Designing a minibinder against a Pacificimonas polyhydroxyalkanoic acid system protein

A site lined with leucine, methionine and valine poses a problem of shape. Such side chains offer few polar handles, so a binder has to cover them closely without crowding them, while also accommodating the lysines and arginines nearby. The polyhydroxyalkanoic acid system protein from Pacificimonas presented such a site, spread across helices, strands and loops.

Target sequence: MEKTFQQDVPHKLGKAEAKRRMEDGLPKLLSMLPGGRADHRWEGDAMLMDYAALGQSASARMEVLEDRVLVTITLGGMLAAMGDKIAGMLGRGTRDMLEDKRRPR

The starting binder had 64 residues, with an acidic N-terminal loop, a first helix that made most of the contacts and a second helix that supplied the rest of the helical interface.

Starting binder sequence: EEEEMDIIDLLLLVIYAILSAFVEAYERRASREGGPESEEARREFLRIRRFREELREELRRRAA

Predicted starting complex, target first:
């Protein structure tokens, strides 16, 4: 049993710079993950990551375009039941981050 | 003008969402079935939950 959901995240970096920042940032974050197993690789312009822990697994595919990143998260096993809640967290989190960068005082 | 976000913020959010799925699923099963599966699984869960909270705090700092 799997559940997938997608989020479209705009950027103005261009494909090359966005990929560079992802390649700089993701390995560090994965190395900090506790327990389990985390891997990543590039498939063309898409960064693929997998995380497995507690007998469960999840993956993300982040396809880099010139003006956005298409994020697809796949939740397997028991994680799939959490999909709607997790999709909501990702959407709200994305919006919150963009709003907070608008106008500092 | 389109809204933008830092790529690092995107990575943090993706990882936070994934870890949240692990935490929620584990807590739901533990609540329904009672006791932990094993000592090893419980320790792994606690480390994952702690890291998720650290990510949440980092995301809040970056948004402030």

All structures and outcomes were computed, with each effect inferred by comparing predicted interfaces rather than measured. Each trial altered the running best, initially the starting binder, and only substitutions that improved on it were carried forward.

In trial 1, the E4D mutation was predicted to spare affinity for the target and was not kept. Glu4, in the binder's N-terminal loop, had made no stable contact, whereas Asp4 rested against target Lys12. Shortening the side chain while retaining its negative charge apparently changed little.

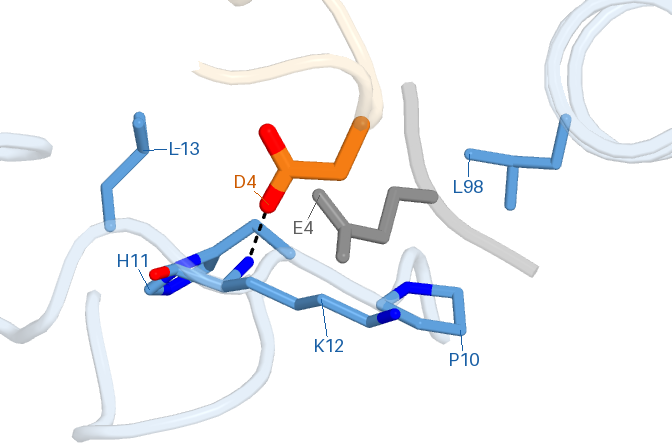
E4D near target His11 and Lys12, with the old side chain in gray, the new one in orange and target residues in blue. In every panel, a dashed line is a polar contact in that particular model; the text follows the consensus of the predictions, so the two can differ.

Next to the running best, the E24D variant of trial 2 was predicted to bind equally well, and it was set aside. On the binder's first helix, Asp24 preserved the glutamate's salt bridge to target Lys85 and its packing against target Met82. Either acid seemed able to reach the flexible lysine.

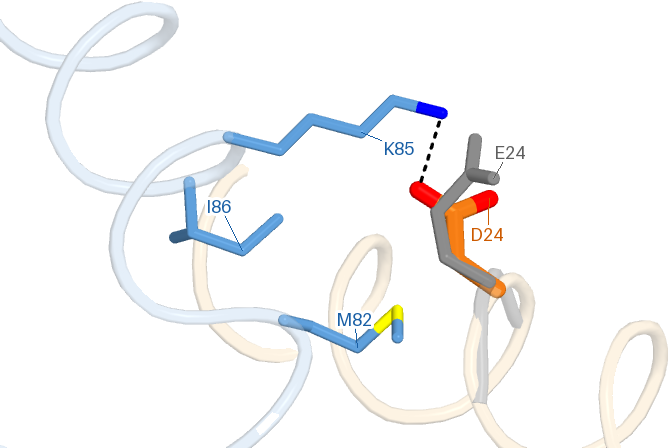
E24D with target Met82, Lys85 and Ile86.

Introduced into the binder in trial 3, A25W gave an improved predicted affinity and became part of the running best. Ala25, on the first helix, had only grazed target Met78, Leu79 and Met82. Trp25 packed against all of them and reached target Leu54 and Gln56 as well. The broad indole ring probably covered a largely nonpolar patch that a methyl group had left open, outweighing the lost contact between binder Ala21 and target Leu79.

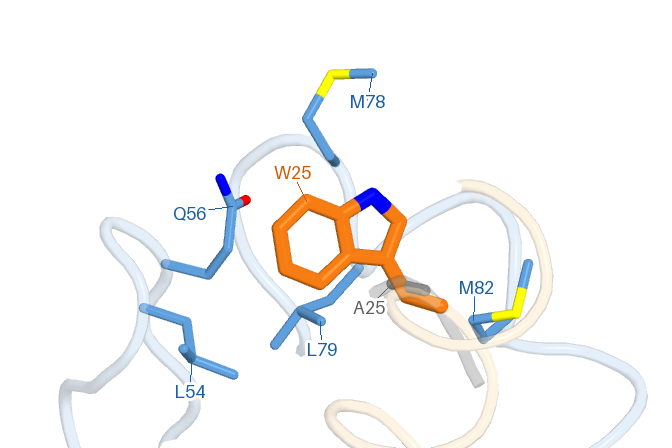
A25W with target Leu54, Gln56, Met78, Leu79 and Met82.

Due to L13F, in trial 4, the modelled interaction was undermined, so leucine stayed. Leu13 of the binder's first helix had lain against target Leu90, Gly93 and Thr94, but Phe13 retained only Leu90. A glycine lets a neighboring helix approach closely, and the rigid ring may have fitted that shallow surface less well than leucine did.

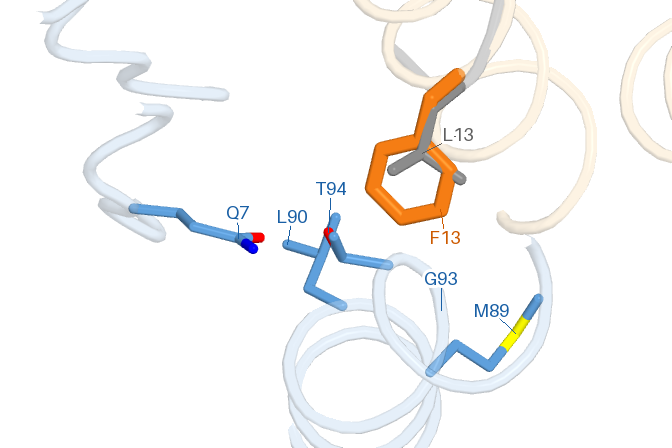
L13F with target Leu90, Gly93 and Thr94.

Once E4S was introduced in trial 5, the predicted interaction strengthened, and the substitution was carried forward. In the running best, binder Glu4 had touched target Lys12. Ser4 also touched target His11, and binder Met5 gained a backbone-to-backbone hydrogen bond with target Pro10. Since aspartate had not helped, removing the charge may have mattered more than shortening the side chain, perhaps by letting the two loops settle together.

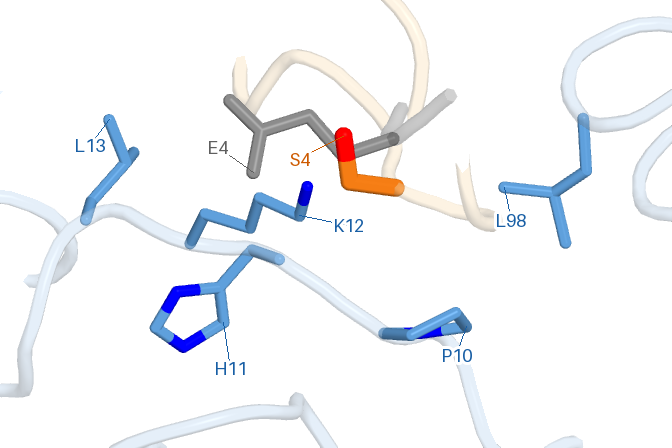
E4S with target Pro10, His11 and Lys12.

In trial 6, E24D with R28A left the binder's expected binding potency level with the running best, and neither was retained. Asp24 kept the salt bridge to target Lys85 but lost its packing. Ala28, a turn along the first helix, gave up the arginine's contact with target Met82 and removed a positive charge near Lys85. Lost packing and relieved repulsion may have cancelled.

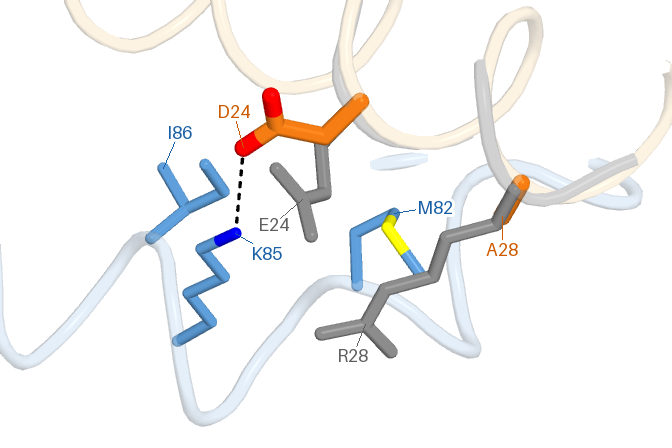
E24D and R28A with target Met82, Lys85 and Ile86.

The I15V mutation of trial 7 spared predicted affinity and was not adopted. Both residues touched target Leu29 from the first helix, although binder Leu11 lost its own contact with that leucine. Valine is branched like isoleucine but one carbon smaller, and it seemed to supply enough nonpolar surface.

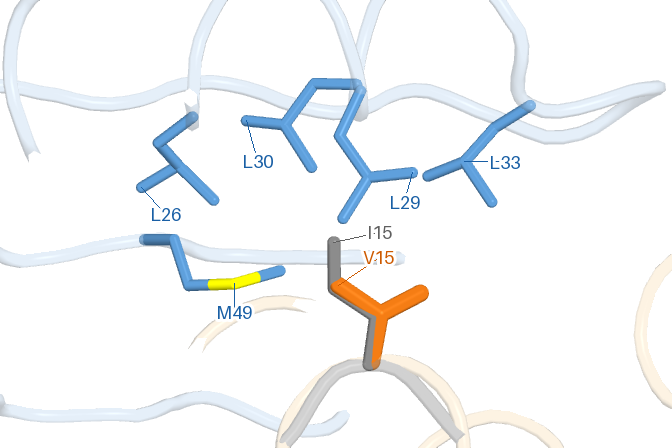
I15V with target Leu26, Leu29 and Met49.

Compared with the running best, the E1K variant of trial 8 was computed to bind equally well, so Glu1 remained. That residue, at the tip of the binder's loop, had lacked a lasting contact, while Lys1 came near the like charge of target Arg102. A mobile chain end can probably soften such repulsion.

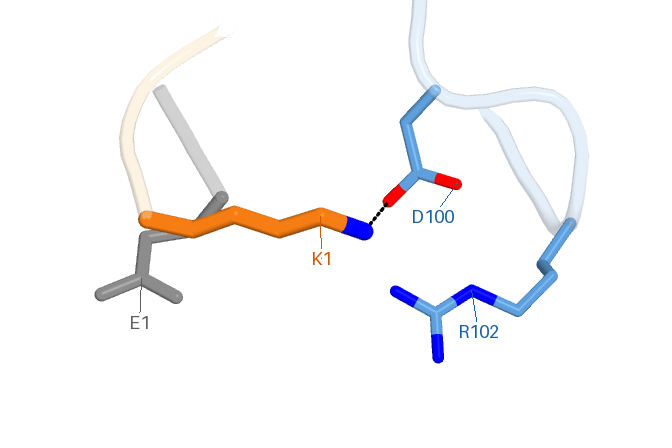
E1K with target Asp100 and Arg102.

Introduced together in trial 9, L10I and E24A compromised predicted affinity and were dropped. On the first helix, Ile10 kept the leucine's contacts with target Val9 and Val69 but lost Val71. Ala24 still touched target Met82 but could not form the salt bridge to Lys85. Binder Ile18 and Phe22 also parted from target Met49 and Ala58, respectively. Poorer packing on the strands, the missing charge pair or both could have been responsible.

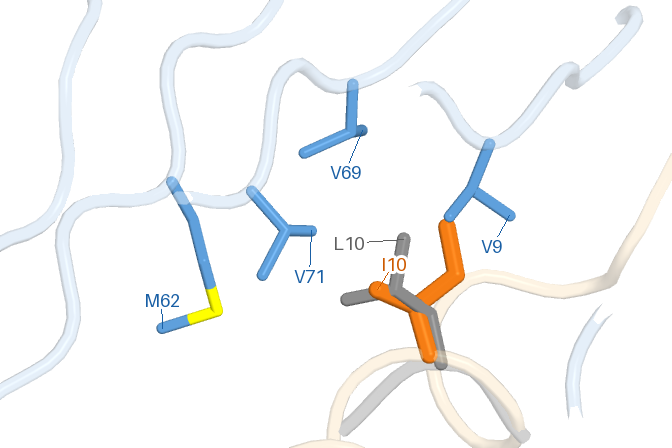
L10I with target Val9, Val69 and Val71.

With S4Y, in trial 10, the modelled interaction was undisturbed, and serine stayed. Tyr4 maintained the contacts with target His11 and Lys12 and added Pro10. The loop evidently had room for a ring, but the extra contact brought no clear benefit.

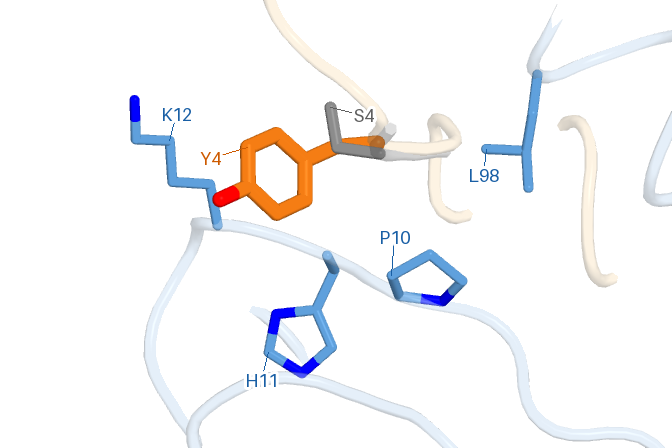
S4Y with target Pro10, His11 and Lys12.

After S4A was introduced in trial 11, the predicted interaction persisted unaltered, and the running best stood. Ala4 touched target His11 and Lys12 just as serine had, so the hydroxyl appeared dispensable. Serine, tyrosine and alanine differ in size but are all uncharged, which suggested that the earlier gain had come from removing the acid. The contacts alone did not explain why an acid was disfavored beside a lysine.

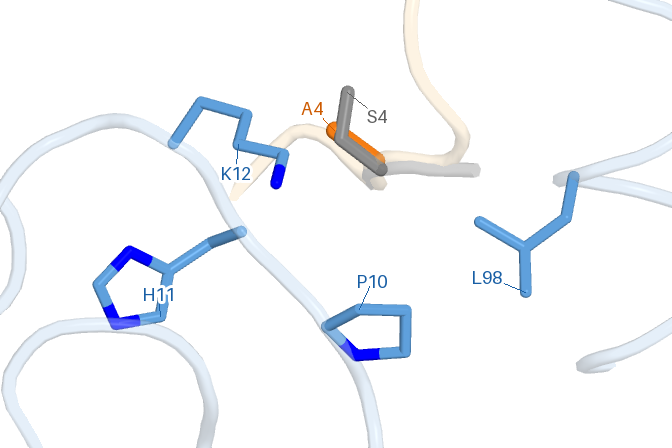
S4A with target Pro10, His11 and Lys12.

In trial 12, E24D and E44P were predicted to render the binder about as potent as the running best, and they were not kept. Asp24 again lost packing while holding its salt bridge to target Lys85. On the second helix, Pro44 stayed against target Gly35 and Leu54 but lost the glutamate's contact with Ala53 and its hydrogen bond to the Leu54 backbone. That bond may have been worth little in competition with water.

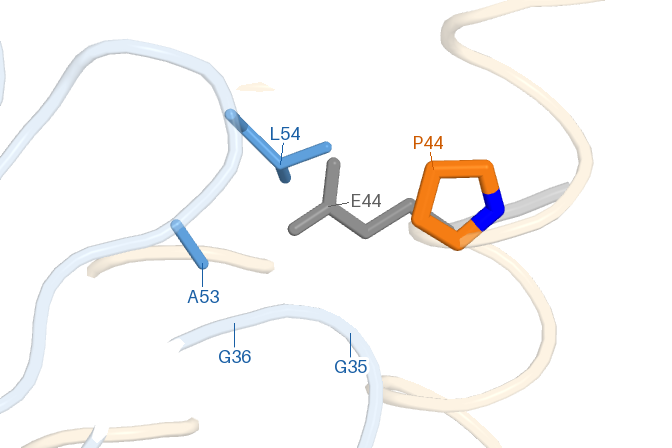
E44P with target Gly35, Ala53 and Leu54.

The I7L mutation in trial 13 compromised computed affinity and was discarded. Ile7, early in the first helix, had fitted among target Leu13, Ala18, Arg21 and Met22. Leu7 lost Arg21, and more distant packing shifted, with binder Ala63 leaving target Met97. Because these side chains are isomers, the position of the branch probably made the difference.

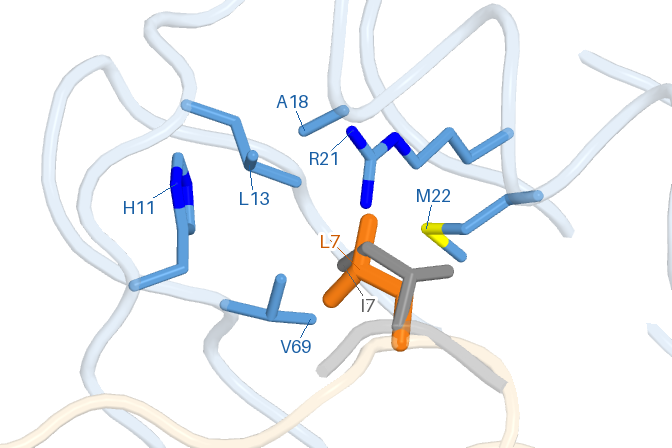
I7L with target Leu13, Ala18, Arg21 and Met22.

Next to the running best, the variant with E1N and Y16S in trial 14 was predicted to bind better, and both substitutions were carried forward. Asn1 only brushed target Arg102, where Glu1 had had no regular partner. Ser16, on the first helix, gave up the tyrosine's contact with target Met89. The gains lay elsewhere, as binder Glu3, Leu13 and Ala17 met target Arg102, Met97 and Leu90, respectively, although binder Ile18 left target Ala58. Removing a bulky ring or a terminal charge may have let the binder reseat, but neither substitution was tested alone.

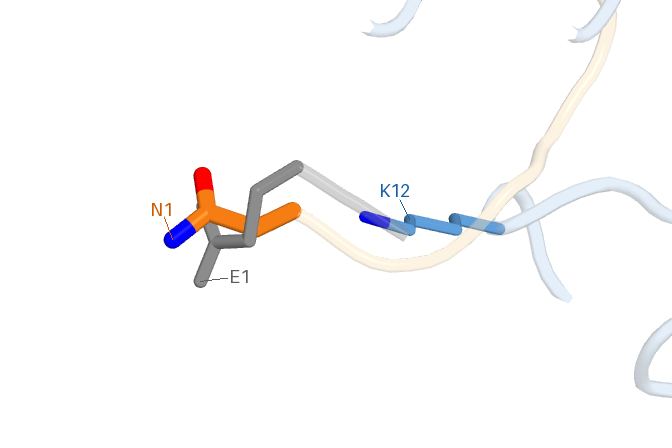
E1N with target Lys12.

Introduced in trial 15, R47Q conserved predicted affinity and was not taken up. Gln47 leaned on target Pro34 from the second helix as arginine had, though binder Leu13 lost touch with target Met97. Packing against proline probably needed only the side chain's methylene groups rather than its charge.

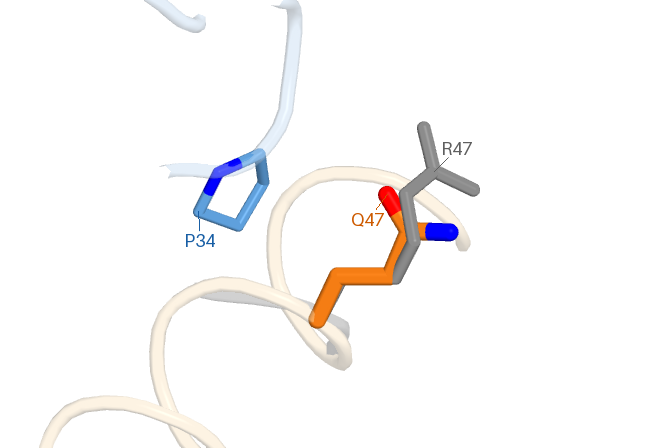
R47Q with target Pro34.

Due to L11Y and F45Y, in trial 16, the computed interaction was undermined, and the pair was rejected. Tyr45, on the second helix, touched target Leu54 as phenylalanine had. Tyr11, on the first, kept the leucine's contacts with target Met22, Gly25, Leu26, Leu29 and Met62, adding Met47 and a hydrogen bond to the Met22 backbone. In the binder's loop, however, Glu3 left target Leu98, Met5 lost its hydrogen bond to target Pro10, and Asp6 lost a salt bridge to target Arg21. This trial alone could not separate the two substitutions.

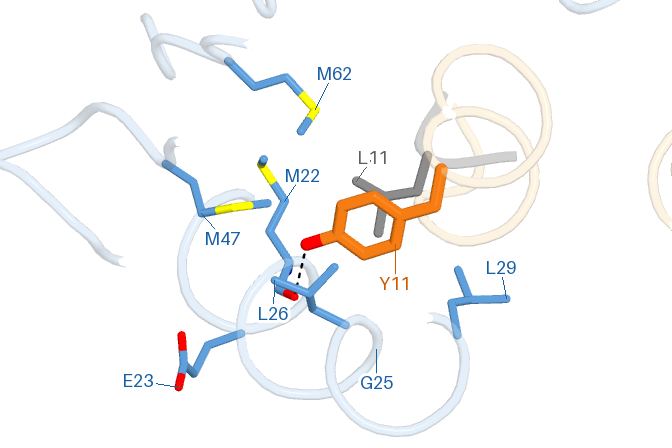
L11Y with target Met22, Leu26, Met47 and Met62.

Once L11Y was introduced alone in trial 17, the predicted interaction weakened, so Leu11 stayed. Tyr11 again reached target Met47 and bonded to the Met22 backbone, but it lost Leu26. The hydrogen bond from binder Met5 to target Pro10 disappeared again, as did binder Glu3's packing with target Leu98 and Arg102. L11Y was thus sufficient for a loss, perhaps because the larger ring displaced the helix and the loop preceding it.

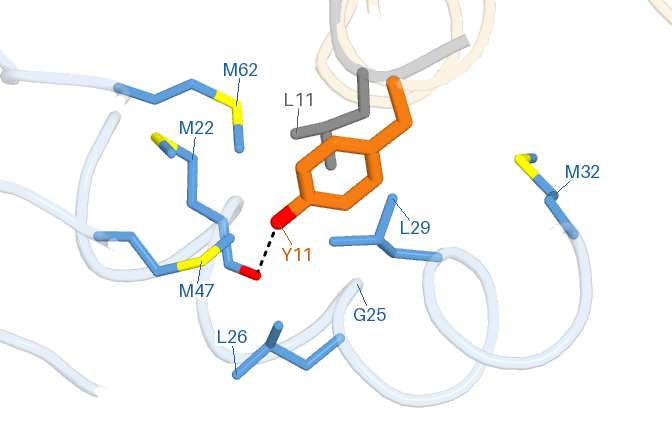
L11Y with target Met22, Gly25, Leu29 and Met47.

In trial 18, A17V and F51R were predicted to render the binder far less potent than the running best, and both were dropped. On the first helix, Val17 added target Ile73 and Met89 to the alanine's contact with Leu90. On the second, Arg51 kept target Met32 and Pro34 and hydrogen-bonded to the Met32 backbone, but lost the phenylalanine's contact with Leu33. The salt bridge between binder Asp6 and target Arg21 also vanished. Crowding by valine or a charge on a nonpolar patch could have caused the large loss, and neither was isolated.

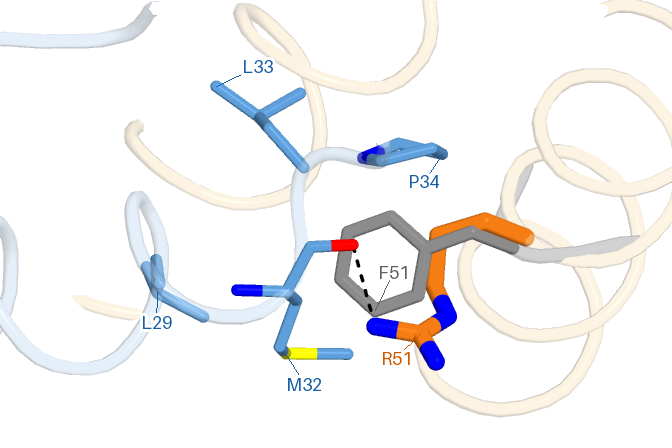
F51R with target Met32, Leu33 and Pro34.

The I8M mutation of trial 19 spared predicted affinity and was not retained. Ile8, on the first helix, had skimmed target Arg21 and Gly25, and Met8 was similarly marginal against Gly25 and Leu29. The position seemed too peripheral for this exchange to matter.

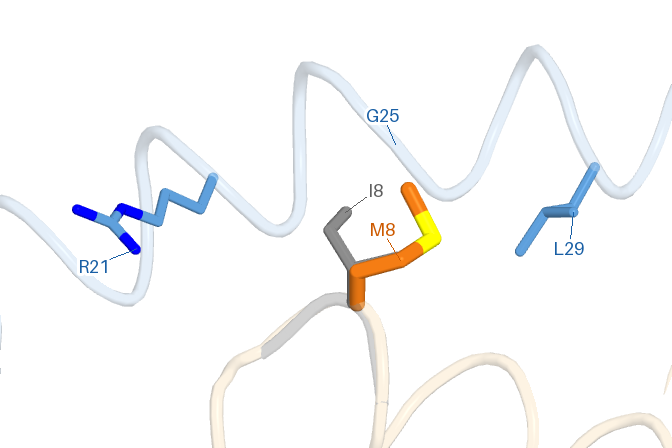
I8M with target Arg21, Gly25 and Leu29.

The best design overall came from trial 14 and carried E1N, E4S, Y16S and A25W. It was predicted to bind far better than the starting binder, and its interface was modelled with confidence.

Final binder sequence: NEESMDIIDLLLLVISAILSAFVEWYERRASREGGPESEEARREFLRIRRFREELREELRRRAA

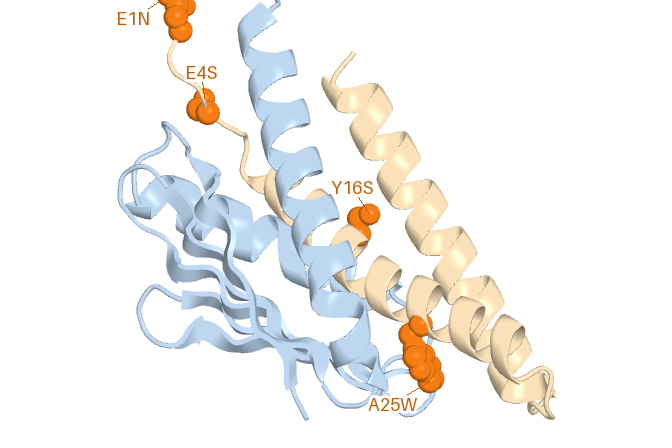
The whole final complex, with the target in pale blue, the binder in pale orange and side chains that differ from the start as orange spheres.

Taken together, the predictions favored a binder with a closely fitted nonpolar face. On its first helix, Ile7, Leu10, Leu11, Leu13, Val14, Ile18, Leu19 and Phe22 carried much of the interface, although several were never varied. Tryptophan was preferred to alanine at binder position 25, where it spanned target Leu54, Met78 and Met82. On the second helix, Ile48 and Phe51 covered the region around target Pro34. At the edges, the predictions favored an uncharged residue at binder position 4, accepted either acid at 24 opposite target Lys85, and preferred Asn1 with Ser16 as a pair. Binder positions 8, 15 and 47 tolerated the replacements tried.

The predictions argued against leucine at binder position 7, tyrosine at 11 and phenylalanine at 13, against L10I with E24A, and most strongly against A17V with F51R. Added bulk was favored where a small side chain left a nonpolar patch uncovered, and disfavored where a leucine already fitted.